# Side-chain replacements in a nanobody against a Paenibacillus NodB homology protein

A loop tryptophan is the most distinctive residue of this site on a NodB homology domain-containing protein from Paenibacillus. The binder is a nanobody of 125 residues. All structures here are computed, and each change in binding is a model's prediction rather than a measurement.

Target sequence: MTNAFYRDQVAVLMYHHVHATDEGGITITPQLFKEQISHLQKLGYHFISLHQFKHYLNGSHIPHNAVLLTFDDGYESVYENVYPFLKQQHIPMVNFIMTETLPQVPHLPPTMTTQQLSIMSKETDLVENQSHTDALHHKTNNDDPDGDAYFTSKLPTSNGTIETDEQYHTRIVDDAKRSREQLHPVNKHAVDVVAYPFGIYTDTAIQYYQEGGFKYGFTIVETMATRQADLMKIPRINAGSPWITPGDLHDIIQSKIVS

Starting design: QVQLQESGGGTVQPGGSLKLSCSAAPELIPFLNGMGWFRQAPGQEREFVAGITLLYGFTYYADSVKGRFTISRDNAMNAVYLQMNSVKAEDTAVYYCAAKRDVASIKDEEKYDYWGQGTQVTVSS

In silico complex, binder last:
Amino acid sequence: MTNAFYRDQVAVLMYHHVHATDEGGITITPQLFKEQISHLQKLGYHFISLHQFKHYLNGSHIPHNAVLLTFDDGYESVYENVYPFLKQQHIPMVNFIMTETLPQVPHLPPTMTTQQLSIMSKETDLVENQSHTDALHHKTNNDDPDGDAYFTSKLPTSNGTIETDEQYHTRIVDDAKRSREQLHPVNKHAVDVVAYPFGIYTDTAIQYYQEGGFKYGFTIVETMATRQADLMKIPRINAGSPWITPGDLHDIIQSKIVS
Amino acid sequence: QVQLQESGGGTVQPGGSLKLSCSAAPELIPFLNGMGWFRQAPGQEREFVAGITLLYGFTYYADSVKGRFTISRDNAMNAVYLQMNSVKAEDTAVYYCAAKRDVASIKDEEKYDYWGQGTQVTVSS
Repeated sequence: MTNAFYRDQVAVLMYHHVHATDEGGITITPQLFKEQISHLQKLGYHFISLHQFKHYLNGSHIPHNAVLLTFDDGYESVYENVYPFLKQQHIPMVNFIMTETLPQVPHLPPTMTTQQLSIMSKETDLVENQSHTDALHHKTNNDDPDGDAYFTSKLPTSNGTIETDEQYHTRIVDDAKRSREQLHPVNKHAVDVVAYPFGIYTDTAIQYYQEGGFKYGFTIVETMATRQADLMKIPRINAGSPWITPGDLHDIIQSKIVS
Repeated sequence: QVQLQESGGGTVQPGGSLKLSCSAAPELIPFLNGMGWFRQAPGQEREFVAGITLLYGFTYYADSVKGRFTISRDNAMNAVYLQMNSVKAEDTAVYYCAAKRDVASIKDEEKYDYWGQGTQVTVSS
């Protein structure tokens, strides 16, 4: 029996690392992840694609109980432990890739290669490879939660000064362009969706990323996505932590339903 | 309604150490994205002490405690700790644990959704 818990809204779920060893609040085990997905399927949730989601935001119908799966940071564990499972289940997924990692610069945890992204894009229509910026997933000072993120802050220059407004503008727009260039060969659709590093953004940073060609932006503000949402501030619900059981995930989604 | 429970308060000598603990009710934990410590001395406004984001584990400190206090988390126990070292007389206050659903503005008291009852810390000779 399929239950209609909600209509005309989408639970956009956020995951990061899907790996057997504990890496804190951004890591969920492959077993727990699969149990979450199977539980939602049993309850009658409907997993949609980014394409369906964009059409919904632009006025199209969406199924009841709609869920969009998103994965931040481009971890190789998602390629290894998530992609085969979701492909077998015919479930769509969205990867948000830190494109600075694609030249095979060492990263911990390991991130996907261009070849792995290409394989997923060629093997199925279920995968979207979208942007988690090029080089903006960094902070200069961990003592200020909002003030030192690369996306939203003027950075020190090599000669000891701080960036001008013009230098900051150029850096953000160029980052957006580089991210799109790197992902174009490995995604079948336009690269125009970004998830903001750490969920930190300002209206100015968003404007600059739009100048670089982005039309949709995902946050970490935890509520349901509706067609009334600001397209550059689409909310997401964290599902990818080790303390979130399958039943907890259902209850969290239920608690966010917008009337 | 069970929310947050502080423990570990008490009397400590200047220059000494004390460790505060805060546990969240199990049913609350999946909804949380940040936790923090605030304090209030008699006749003073409540002020931010330290905070931690639960997703990335980033830590944040008020200038007055930086280098002396350490916030940490135990995923297995679903607990947050405040290790208070080199305590001073001005650290005397009621210490409150607080938790929030939104990761933004970890230092902003108004953005915290859940609060403990507080635990007294007294720094005296």

Numbering is sequential along each chain and follows no antibody scheme. That tryptophan, W243, initially meets the binder's I29 and R73. Replacements always refer to the binder, and each variant is built on and compared with the best design so far.

## Y to N at position 56

Y56, in CDR2, hydrogen-bonds to the target's H16 and rests against I26 and F198. The variant with N here is predicted to show weaker binding than the starting design. The model cannot place it reliably. Asparagine can still form hydrogen bonds, but probably lacks the reach and surface to cover two hydrophobic neighbours.

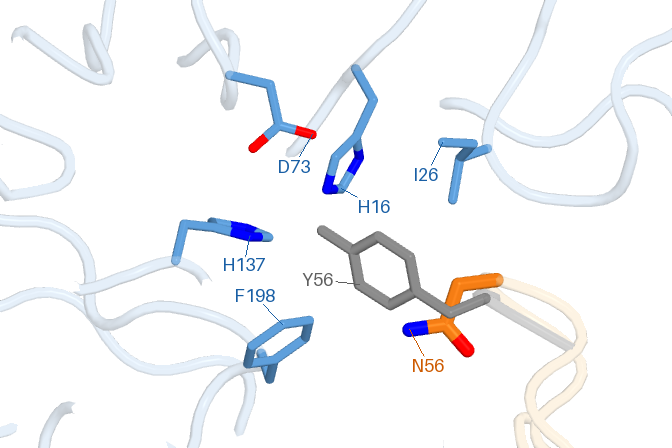
Y to N at position 56 near the target's H16, I26 and F198, with the old side chain gray, the new one orange and target residues blue. Throughout, dashed lines are the polar contacts of just the one model drawn; the text counts only contacts that most of the models share.

## P to L at position 30 and L to P at position 55

P30, in CDR1, touches the target's helical D248, while L55, in CDR2, lies against H16 and I26. Exchanging their identities appears to impair predicted binding. The pose is uncertain, and moving a backbone-restricting proline could disturb either loop.

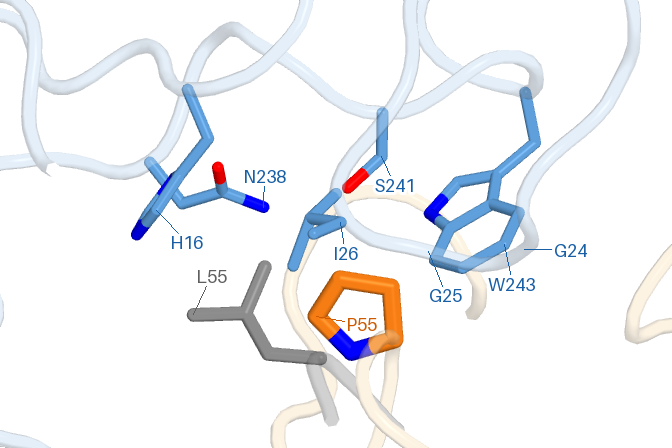
L to P at position 55, overlaid on the earlier pose, near the target's H16, G25 and I26.

## L to F at position 55 and I to V at position 106

L55 becomes aromatic beside the target's H16 and I26, and I106, a CDR3 contact with P145, is shortened. Judged against the starting design, the pair confers diminished binding in the model. No dependable pose emerges. The ring may fit poorly, though the two effects cannot be separated.

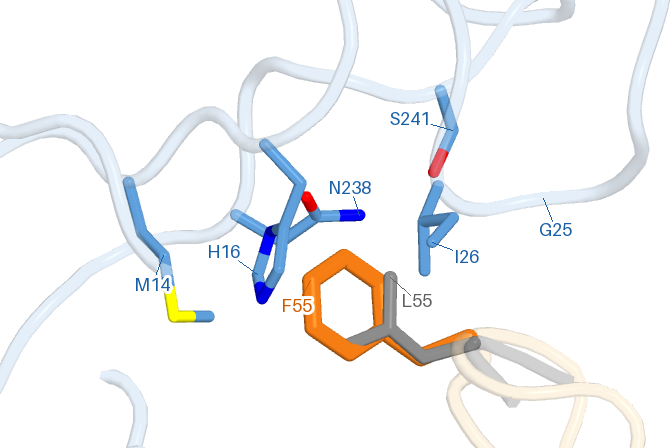
L to F at position 55 near the target's M14, H16 and I26.

## L to R at position 55 and S to A at position 105

Arginine brings a positive charge to the contact with the target's H16 and I26, while alanine replaces S105, which has no steady partner. The change seems to do almost nothing to predicted binding and is not kept. With the pose unresolved, this is weak evidence that arginine fits.

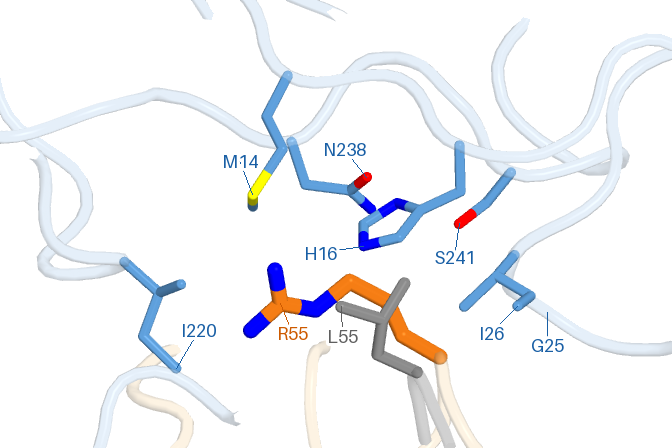
L to R at position 55 near the target's H16, I26 and I220.

## N to Q at position 33

N33, in CDR1, hydrogen-bonds to the target's E222. The glutamine variant is predicted to bind more strongly, and it becomes the best design so far. Q33 keeps the bond and also packs against E222, while the binder's F31 gains contact with D251. The extra methylene probably lets the amide meet the carboxylate more comfortably.

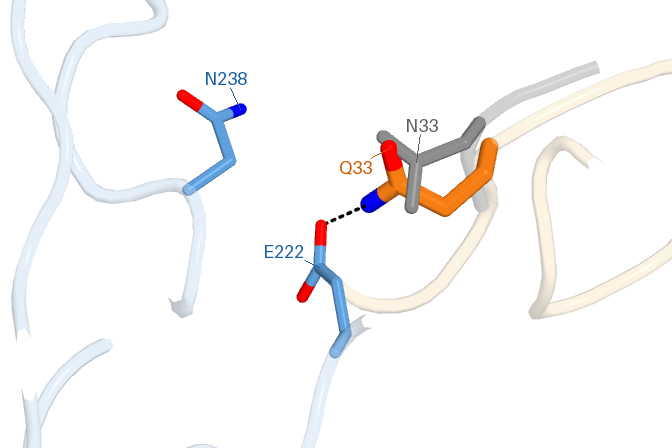
N to Q at position 33 near the target's E222 and N238.

## L to H at position 55 and F to I at position 58

L55 contacts the target's H16 and I26, and F58 lies against K139 and F198. Together, histidine and isoleucine appear to impair predicted binding severely. The model finds no convincing pose. Added polarity at 55, the lost ring at 58, or both may be responsible.

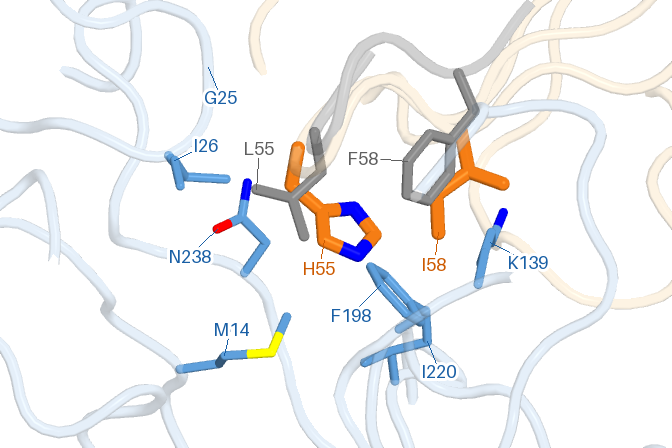
L to H at position 55 and F to I at position 58 near the target's I26, K139 and F198.

## I to G at position 29 and P to N at position 30

I29 rests on the target's W243, and P30 on D248. Judged against the best design so far, glycine and asparagine confer much weaker predicted binding. The placement is unreliable; plausibly, the pair both uncovers the tryptophan and loosens CDR1.

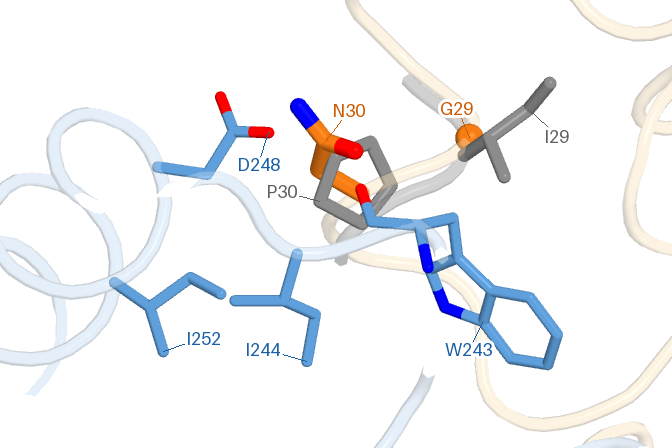
I to G at position 29 and P to N at position 30, overlaid on the earlier pose, near the target's W243, D248 and I252.

## L to E at position 55

Here L55 alone is replaced, at its contact with the target's H16 and I26. The change seems to hurt predicted binding greatly. No pose is trustworthy, but a carboxylate would probably pay a high price for shedding water beside I26.

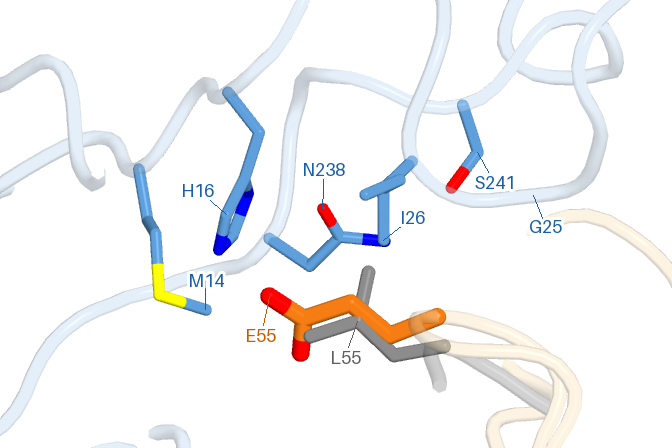
L to E at position 55 near the target's M14, H16 and I26.

## F to D at position 58

F58 sits against the target's K139 and F198. The aspartate variant is expected to show weaker binding than the best design so far. D58 touches P145 instead, with no salt bridge to K139. The binder's L55 gains a backbone hydrogen bond to I26 but leaves H16, Y56 trades packing on F198 for H16, and Y60 leaves D144. Lost aromatic packing around F198 is the likely cost.

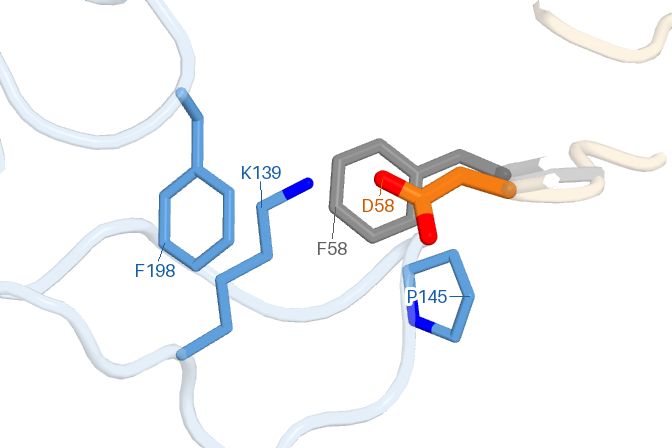
F to D at position 58 near the target's K139, P145 and F198.

## F to V at position 31 and Y to V at position 60

F31 contacts the target's helix at D251 and I252, and Y60 lies on its loop at D144 and P145. Replacing both with valine appears to weaken predicted binding sharply. The pose is doubtful. Valine may be too short at either site or both.

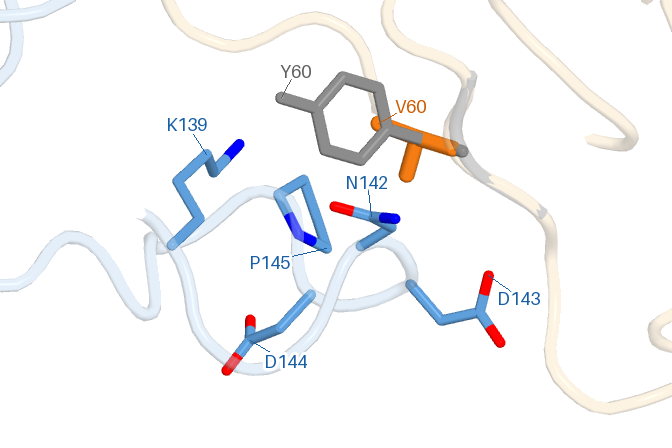
Y to V at position 60, overlaid on the earlier pose, near the target's D144 and P145.

## P to F at position 30

P30, which touches the target's D248, is now replaced alone. Judged against the best design so far, phenylalanine confers greatly diminished binding in the model, which cannot settle on a pose. Every variant lacking this proline has fared worse, suggesting that its compact ring shapes CDR1.

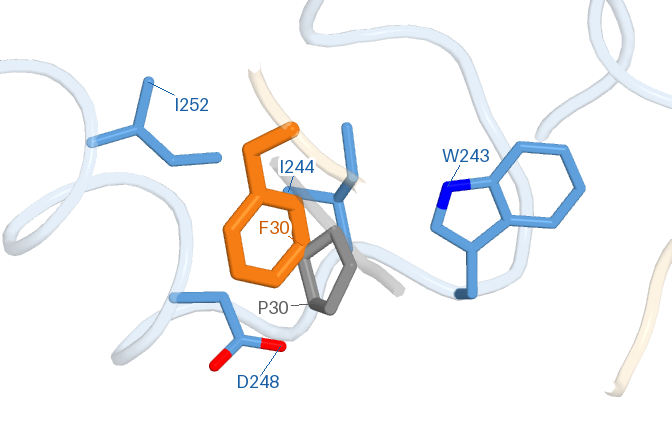
P to F at position 30 near the target's W243, D248 and I252.

## G to D at position 57

G57, in CDR2, makes no steady contact with the target. The change to aspartate seems to help predicted binding greatly and is carried forward. D57 only grazes the target's G24 and G25. However, the binder's N75 now meets E23 and hydrogen-bonds to the G24 backbone, and P30 reaches I252, although Y60 leaves D144. The benefit may be indirect, with a less flexible CDR2 seating the binder better.

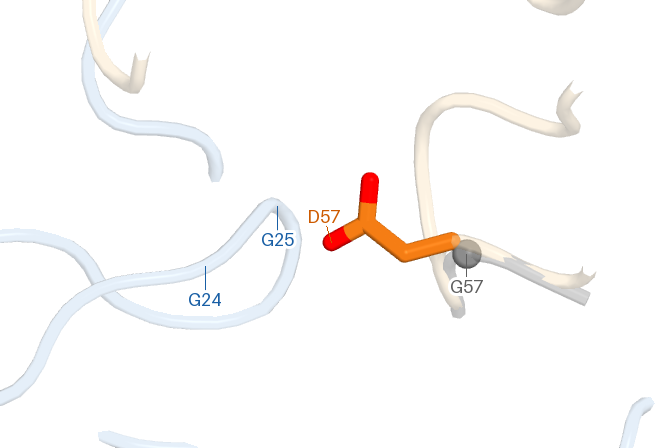
G to D at position 57 near the target's G24 and G25.

## T to F at position 53 and D to N at position 102

Neither T53, in CDR2, nor D102, in CDR3, consistently touches the target. This variant is predicted to show stronger binding, and both replacements are kept. F53 packs against the target's I220, N102 still has no partner, and packing on H16 passes from L55 to Y56. The new hydrophobic contact is an appealing explanation, but removing a negative charge may also contribute.

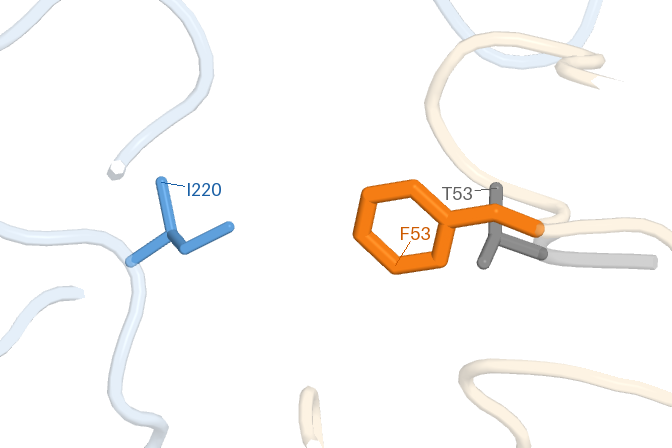
T to F at position 53 near the target's I220.

## K to M at position 100 and I to V at position 106

At this stage neither K100 nor I106, both in CDR3, has a steady target partner. The pair appears to improve predicted binding and is retained. M100 and V106 make no steady contacts either, so the interface does not explain the gain.

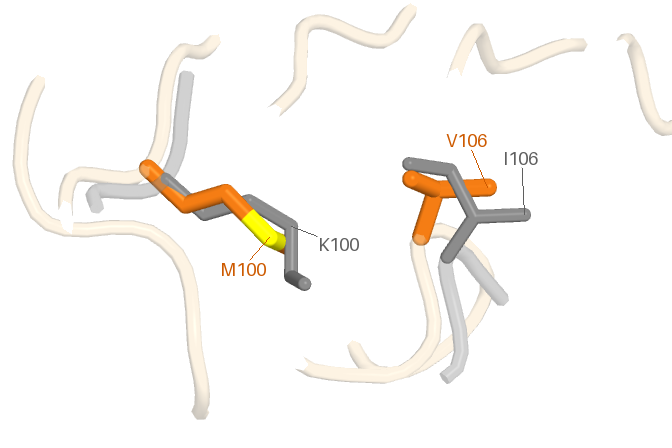
K to M at position 100 and I to V at position 106, with no target residue close enough to draw.

## L to D at position 55

L55 now contacts the target's H16 and I26 and shares a backbone hydrogen bond with I26. Judged against the best design so far, aspartate confers far weaker predicted binding. No reliable pose is found. As with glutamate, burying an acid here is probably costly.

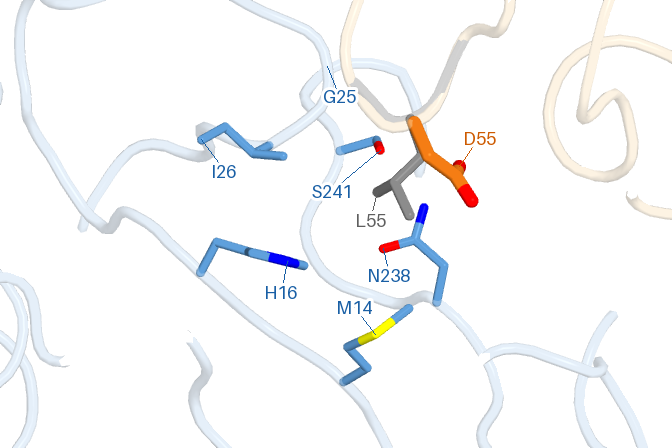
L to D at position 55, overlaid on the earlier pose, near the target's H16, G25 and I26.

## The resulting design

The best design overall carries Q33, F53, D57, M100, N102 and V106. It is predicted to bind far better than the starting design, with a confidently modelled interface.

Final sequence: QVQLQESGGGTVQPGGSLKLSCSAAPELIPFLQGMGWFRQAPGQEREFVAGIFLLYDFTYYADSVKGRFTISRDNAMNAVYLQMNSVKAEDTAVYYCAAMRNVASVKDEEKYDYWGQGTQVTVSS

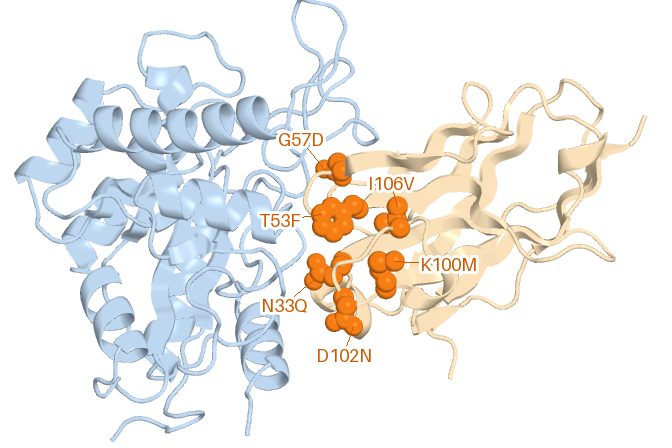
The final complex, with the target pale blue, the binder pale orange and side chains that differ from the start as orange spheres.

## What the predictions favor

The predictions favor a largely hydrophobic CDR2: L55 against the target's H16 and I26, aromatic Y56 and F58 against F198, and possibly F53 against I220. Between them, the binder's D57 is preferred to glycine and finally hydrogen-bonds to the target's G25 backbone, while N75 bonds to that of G24.

In CDR1, they favor proline at 30 against the target's D248 and I252, and glutamine's longer amide at 33 for E222. The binder's I29 on W243, F31 on I252 and Y60 on P145 seem worth keeping, though each was replaced only in a pair. In the final model, the binder's L54, R73 and M77 also cover W243, and K107 forms a salt bridge with the target's D146.

The predictions argue against acids at binder positions 55 and 58, a small amide at 56 and a bulky ring at 30. Negative charge is thus a matter of position: it is favored at 57, beside the target's glycines, and disfavored where it displaces hydrophobic packing.